# Reading an Antibody Interface Through Its Substitutions

The target was a DUF7848 domain-containing protein from Streptomyces, possibly just one domain of it: MRALLRHVVWRLGLASPVADLYAECVVCGERSPVVHDRDVEDGPEDWCIAHSGGHPSHRAFRAFVVSAWRTEPDDTVGDPSATG

The starting binder was an antibody Fv: VH: QVQLQQSGTELMRPGASVKISCKAFGYTFTRRRMNWMKQRPGQGLDWIGYISPKSGDTTNNRKFKGKATLTVDRSSSTAYMELSSLTSEDSAVYYCARTGPTGRAGDYWGQGTLVTVSA VL: DIVLTQSPTYLAVSLGQRATISCRASESLYRTGNDDLHWYQQKPGQPPKLLIYRASNLQSGIPARFSGSGSRTDFTLTINPVETDDVATYYCQQGWGEDITFGSGTKLEIK

HC and LC mark the binder's heavy and light chains, and numbering is sequential along each chain. The target site comprised strand residues Asp20, Tyr22, Val66, Ala68 and Arg70, a loop from Ala15 to Ala19, and a loop from Pro33 to Asp42 that runs from hydrophobic residues through His36 into an acidic stretch. Initially, HC faced mainly the latter loop, while LC covered the former and the strands.

All structures and binding effects here were computed, and none was tested experimentally.

## 1. HC G103D with LC T32Y, W96Y and G97H

With these substitutions, predicted affinity fell sharply from the starting design's. No reliable pose emerged, so only the old contacts offered clues. HC Gly103 had made a backbone hydrogen bond to target His36, LC Thr32 had hydrogen-bonded to target Asp20, and LC Trp96 had rested against target Ala15, Ser16 and Ala68. Larger side chains may have crowded the first two positions.

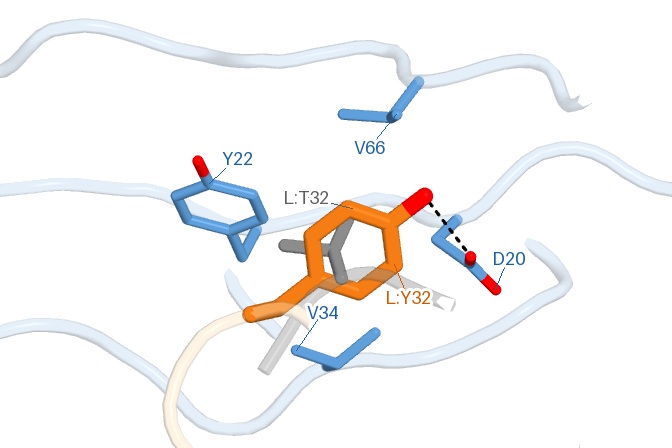
LC T32Y is shown near target Asp20 and Tyr22, with the old side chain gray, the new one orange and target residues blue, as in all close-ups. In every panel, a dashed line is a polar contact in that particular model; only those that persist from model to model count as bonds in the text.

## 2. HC P101Y and R104K

Versus the current lead, still the starting design, this variant was predicted to bind far worse. In CDR-H3, HC Pro101 had only grazed the target, while HC Arg104 had leaned on target Val18. Lysine kept the charge but lacked arginine's flat guanidinium group. The complex could not be modelled confidently, leaving the cause open.

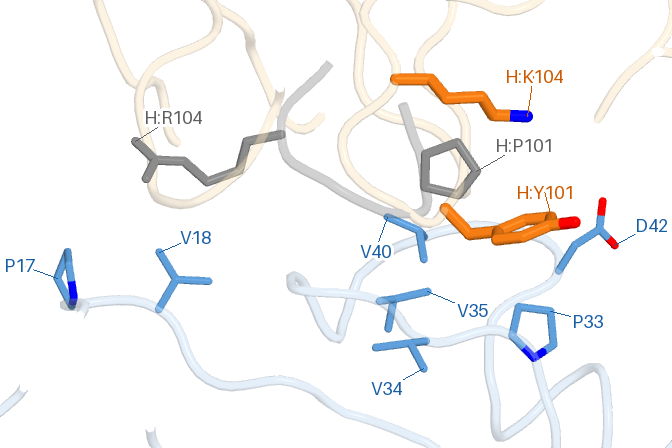
HC P101Y and R104K are shown with target Val18, Val34, Val35 and Val40.

## 3. HC P101K and T102Y

This pair was a predicted improvement and became the current lead. Where proline had hardly reached, HC Lys101 packed against target Val40 and hydrogen-bonded to the backbone of Glu41. HC Tyr102 covered target Pro33 and Val35, replacing threonine's contact with Val34 and Val35. Elsewhere, HC Arg32 gained a salt bridge to target Glu41, and LC Arg54 a hydrogen bond to the target's Val34 backbone. An aromatic ring on the hydrophobic stretch and a cation near the acids plausibly suited this loop.

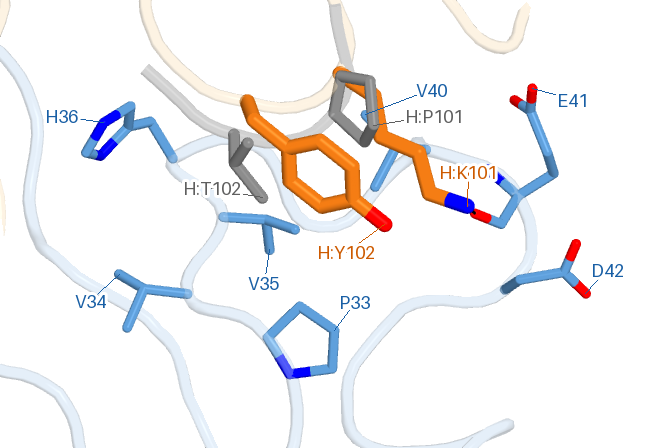
HC P101K and T102Y are shown with target Pro33, Val35, Val40 and Glu41.

## 4. HC R31K with LC T32N, N34S and R54E

For this variant, we'd expect much weaker binding than the current lead's. Its pose was uncertain. HC Arg31 had hydrogen-bonded to the target's Asp39 backbone, LC Thr32 to target Asp20, and LC Arg54 to target Val34 and His36. Glutamate cannot donate hydrogen bonds as arginine does, and its charge may have been unwelcome near an acidic loop.

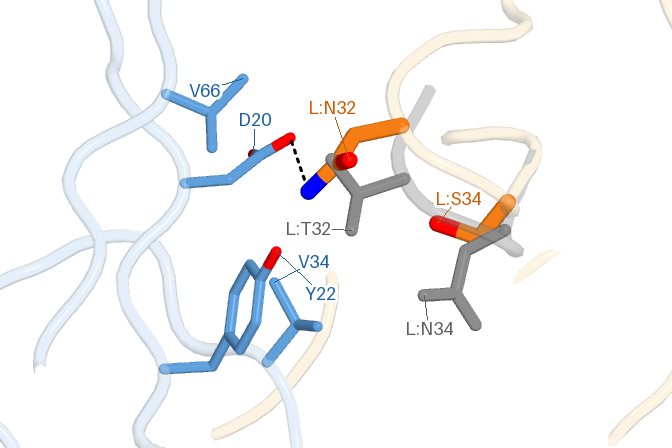
LC T32N and N34S are shown with target Asp20, Tyr22 and Val34.

## 5. HC T99D and LC E27W

With these substitutions, modelled affinity rose, and both were carried forward. Unlike the threonine before it, HC Asp99 hydrogen-bonded to target His36, despite lying near the like charge of Asp37. The HC Gly100 backbone also reached that histidine. LC Trp27 traded glutamate's salt bridge with target Arg70 for packing against it, a contact that suits an aromatic ring. LC Thr32 lost its backbone bond to target Asp20 but gained contact with Val34.

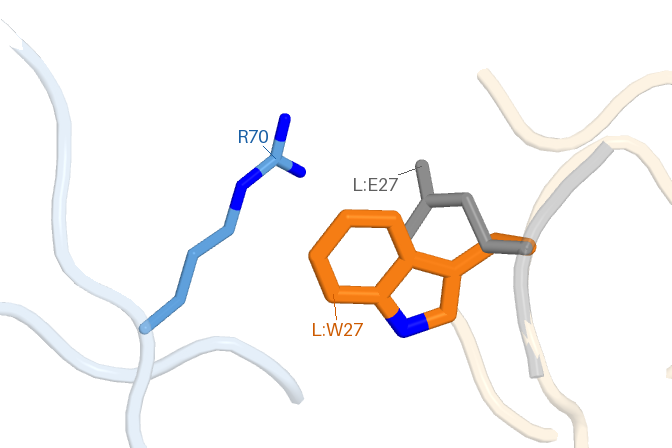
LC E27W is shown beside target Arg70.

## 6. HC D99L and LC R54F

Against the current lead, this variant was expected to bind far worse. HC Leu99 gave up the hydrogen bond to target His36, and LC Phe54 merely brushed target Val34, whose backbone the arginine had bonded. The backbones of HC Gly100 and Gly103 also released the histidine. New salt bridges elsewhere apparently could not compensate for loosening this part of the target loop.

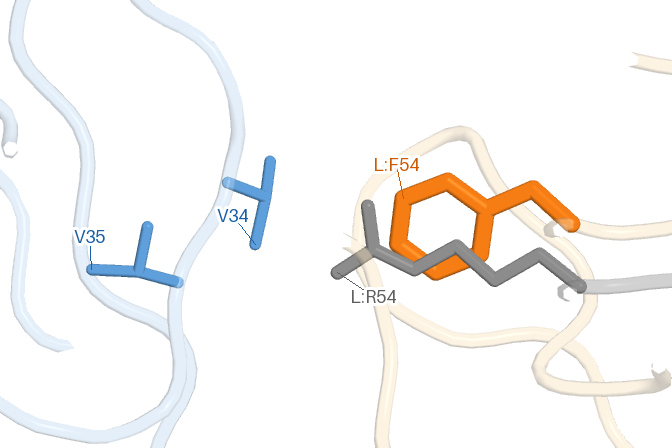
LC R54F is shown near target Val34 and Val35.

## 7. HC D99Q, K101H and R104T with LC R31Q

This set was likely a major setback for binding. LC Arg31 had salt-bridged target Asp20 and hydrogen-bonded to Ser16 and the Val18 backbone. Glutamine lost those bonds, though it reached the target's Val66 backbone. HC Gln99 scarcely met target His36, HC Thr104 lost contact, and HC Arg32 parted from target Glu41. HC His101 remained well engaged, but removing so much positive charge probably hurt against this acidic site.

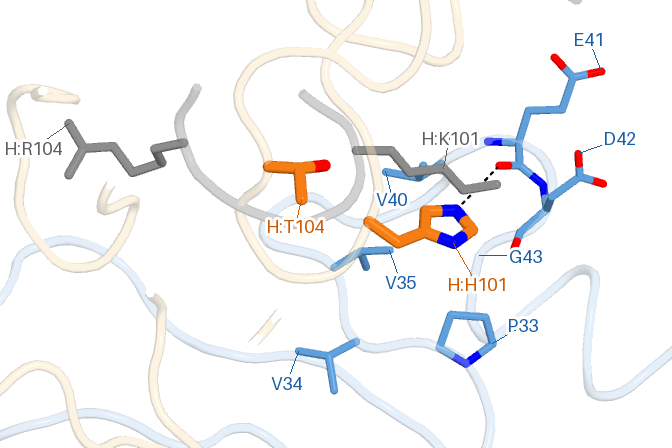
HC K101H and R104T are shown with target Pro33, Val35, Glu41 and Asp42.

## 8. HC R31K, S52R and K101P with LC E98D

Here we'd expect binding far weaker than the current lead's. HC Arg52 gained a salt bridge to target Asp37, but HC Lys31 lacked arginine's bonds to the target backbone at Asp39 and Val40. Restoring HC Pro101 surrendered the packing on target Val40 and Asp42 and the bond to Glu41, while LC Asp98 stayed peripheral. A new salt bridge evidently did not guarantee a better interface.

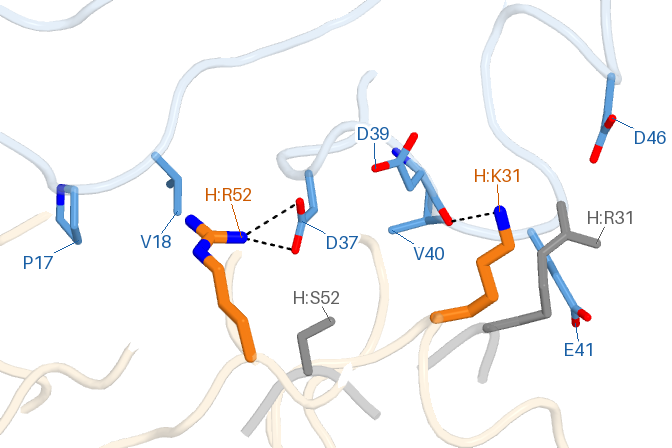
HC R31K and S52R are shown with target Asp37, Asp39, Val40 and Glu41.

## 9. LC R31N and W96S

With this pair, computed affinity dropped steeply. LC Asn31 managed a hydrogen bond to target Asp20, but lost the salt bridge and the bonds to Ser16 and Val18. LC Ser96 kept the backbone bond to target Ser16 while losing tryptophan's packing on Ala15 and Ala68. Both shorter side chains stayed attached, which suggests that reach, charge and covered surface mattered too.

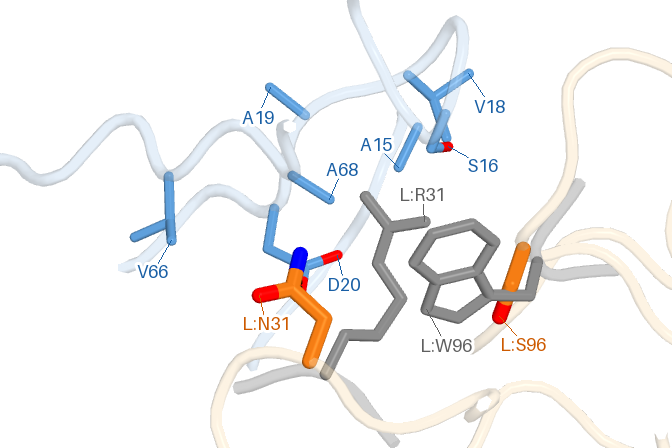
LC R31N and W96S are shown with target Ala15, Ser16, Asp20 and Ala68.

## 10. HC R33S and D99L with LC R31I and G97N

Relative to the current lead, this variant was predicted to bind much worse, and it had no dependable pose. HC Arg33 and LC Arg31 had formed salt bridges with target Asp37 and Asp20, respectively. Neither serine nor isoleucine could replace that charge, so the binder may have lost anchors in separate parts of the site.

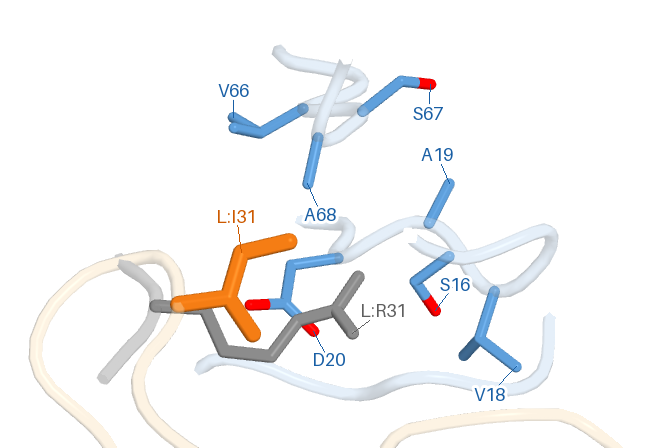
LC R31I is shown with target Ser16, Val18 and Asp20.

## 11. HC R31F with LC D35N, G97T and D99P

This combination was likely an improvement in binding and became the current lead. LC Thr97 packed against and hydrogen-bonded to target Ser16, whereas glycine had only skimmed Pro17. HC Phe31 kept the packing on target Glu41 without arginine's hydrogen bonds. LC Asn35 and Pro99 made no lasting contact, though removing their aspartates may have eased repulsion from the acidic target.

Target His36 gained LC Arg54 as a partner while losing HC Asp99 and Gly100, and HC Asp99 no longer sat close to target Asp37. No single substitution could be credited.

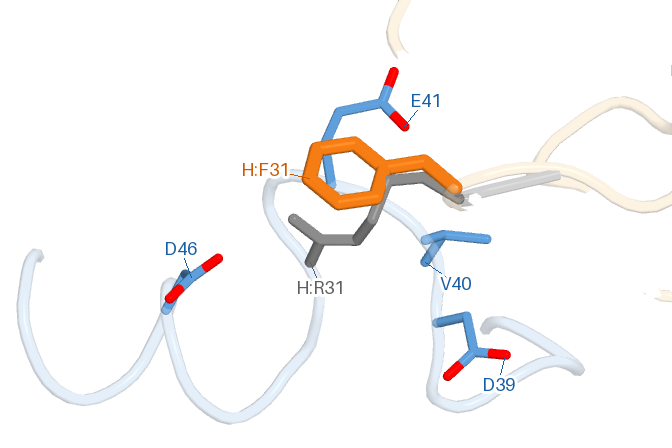
HC R31F is shown with target Asp39, Val40 and Glu41.

## 12. HC K101H and LC R54M

For this variant, we'd expect considerably weaker binding than the current lead's. HC His101 bonded to the target backbone at Glu41 and Asp42, but LC Met54 lost arginine's hold on target Val34 and His36. HC Arg32, Tyr102 and Gly103 also lost contacts with that loop, suggesting that the damage spread beyond the substituted positions.

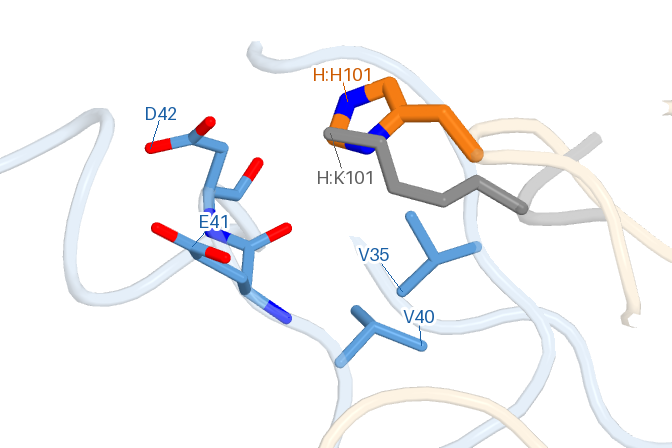
HC K101H is shown with target Val40, Glu41 and Asp42.

## 13. HC F31G and R33Y with LC R31A and W96Y

With these substitutions, predicted affinity fell a long way. The model could not place the binder reliably. The arginines that had paired with target Asp37 and Asp20 were gone, and HC Gly31 had no side chain to lay against target Glu41. LC Tyr96 also offered a smaller ring to the target's alanine patch. Any of these could have contributed.

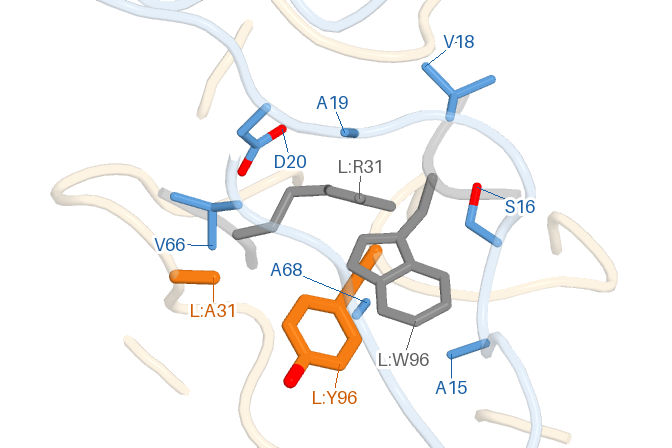
LC R31A and W96Y are shown with target Ala15, Ser16, Asp20 and Ala68.

## 14. HC G103I and R104H

Versus the current lead, this pair was modelled to bind worse, though less drastically than the preceding variant. HC Ile103 lost glycine's backbone bond to target His36. HC His104 gave up arginine's packing on that residue and only grazed target Val18. Glycine permits backbone shapes that branched isoleucine resists, which may explain the lost bond.

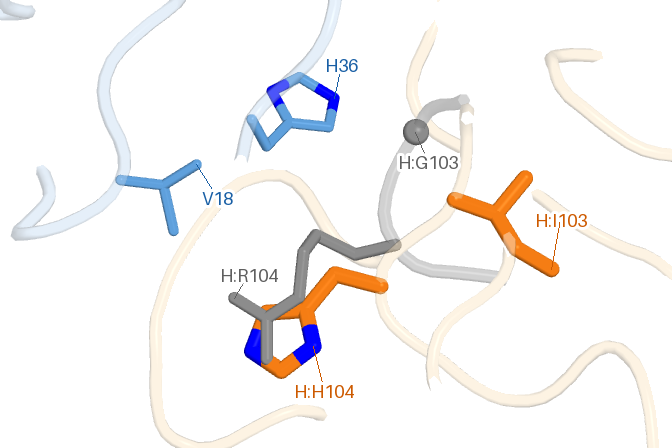
HC G103I and R104H are shown with target Val18 and His36.

## 15. HC F31Y, R32H, K101D and G103S

This set was a large predicted setback. HC Tyr31 still packed on target Glu41, but HC His32 lost the salt bridge to it. HC Asp101 disengaged, plausibly repelled by the target's acids. Even small HC Ser103 failed to keep glycine's bond to target His36, and LC Arg54 let go of the loop too.

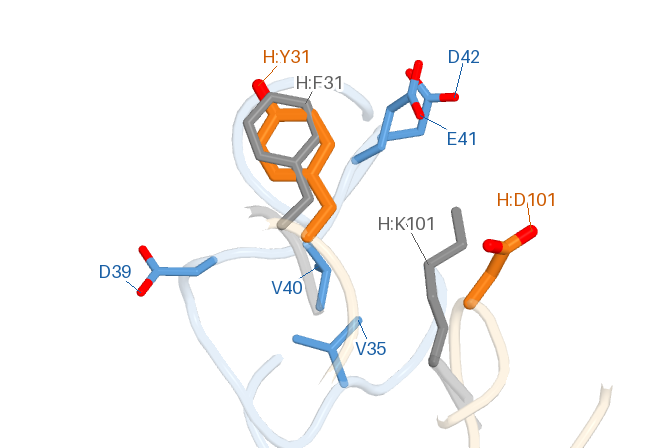
HC F31Y and K101D are shown with target Asp39, Val40, Glu41 and Asp42.

## 16. HC G103R with LC T32D, R54I and G95A

We'd expect this variant to bind far more weakly than the current lead. No trustworthy pose was found. HC Gly103 and LC Arg54 had both hydrogen-bonded to target His36, and LC Thr32 had bonded to target Asp20 while nestling against Tyr22 and Val34. An aspartate there would probably face a like charge.

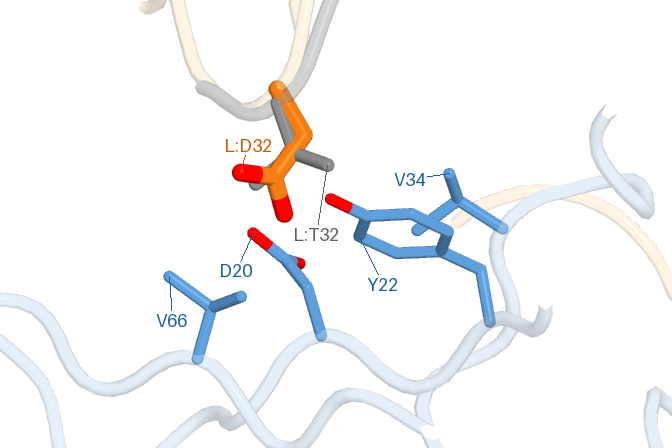
LC T32D, laid onto the earlier design's pose, is shown with target Asp20, Tyr22 and Val34.

## 17. HC K101W and Y102M with LC T97V and E98I

With these substitutions, expected affinity fell markedly, and the pose was unresolved. They removed the HC lysine beside target Glu41 and the HC tyrosine covering target Pro33 and Val35. LC Val97 resembled threonine in shape but lacked a hydroxyl to offer target Ser16. Added hydrophobicity apparently did not make up for this chemistry.

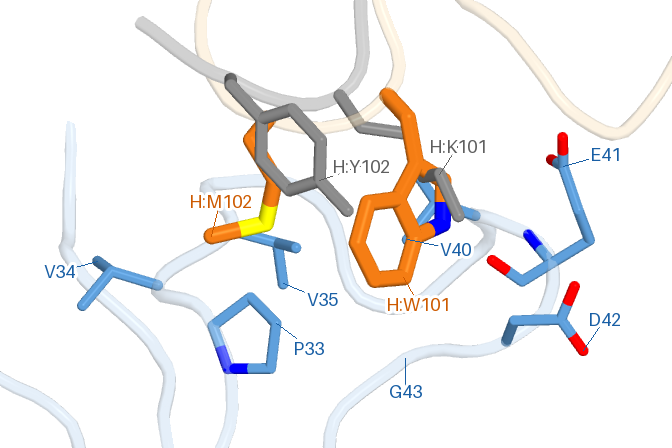
HC K101W and Y102M, laid onto the earlier design's pose, are shown with target Pro33, Val35, Val40 and Glu41.

## The resulting design

Variant 11 was the best overall, with a confidently modelled interface and far better predicted binding than the start. It carried HC R31F, T99D, P101K and T102Y, and LC E27W, D35N, G97T and D99P.

Its sequence was: VH: QVQLQQSGTELMRPGASVKISCKAFGYTFTFRRMNWMKQRPGQGLDWIGYISPKSGDTTNNRKFKGKATLTVDRSSSTAYMELSSLTSEDSAVYYCARDGKYGRAGDYWGQGTLVTVSA VL: DIVLTQSPTYLAVSLGQRATISCRASWSLYRTGNNDLHWYQQKPGQPPKLLIYRASNLQSGIPARFSGSGSRTDFTLTINPVETDDVATYYCQQGWTEPITFGSGTKLEIK

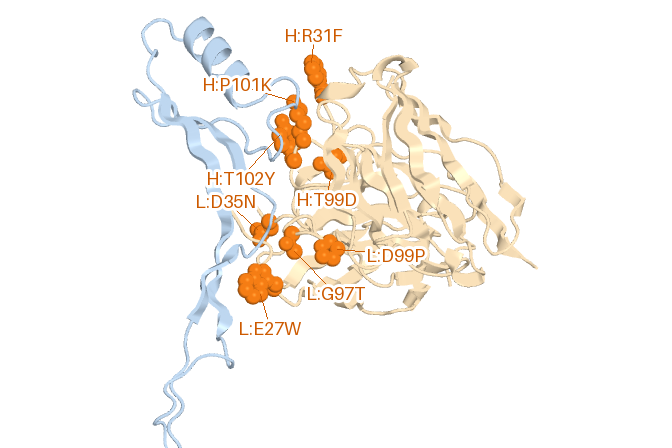
The final complex is shown with the target pale blue, the binder pale orange and side chains that differ from the start as orange spheres.

## What this target wants from a binder

Because substitutions always came in groups, preferences at individual positions remained inferences. The predictions favored positive side chains facing the target's acids: LC Arg31 at Asp20, HC Arg33 at Asp37, HC Lys54 at Asp39, and HC Arg32 and Lys101 around Glu41. In the middle of the site, they favored LC Arg54 bonding to target Val34 and His36, with HC Gly103 and Arg104 also meeting that histidine.

Aromatic rings suited the surrounding surfaces, with HC Tyr102 on target Pro33 and Val35, LC Trp96 on target Ala15 and Ala68, and LC Trp27 on target Arg70. Small hydroxyl-bearing residues fitted at LC Thr32 and Thr97, beside target Asp20 and Ser16, respectively.

The predictions argued against replacing LC Arg31, LC Arg54, HC Arg33 or HC Lys101, adding a side chain at HC Gly103, or shrinking LC Trp96. They also disfavored variants with acids at HC 101, LC 32 or LC 54, and those that traded polar anchors for hydrophobic bulk.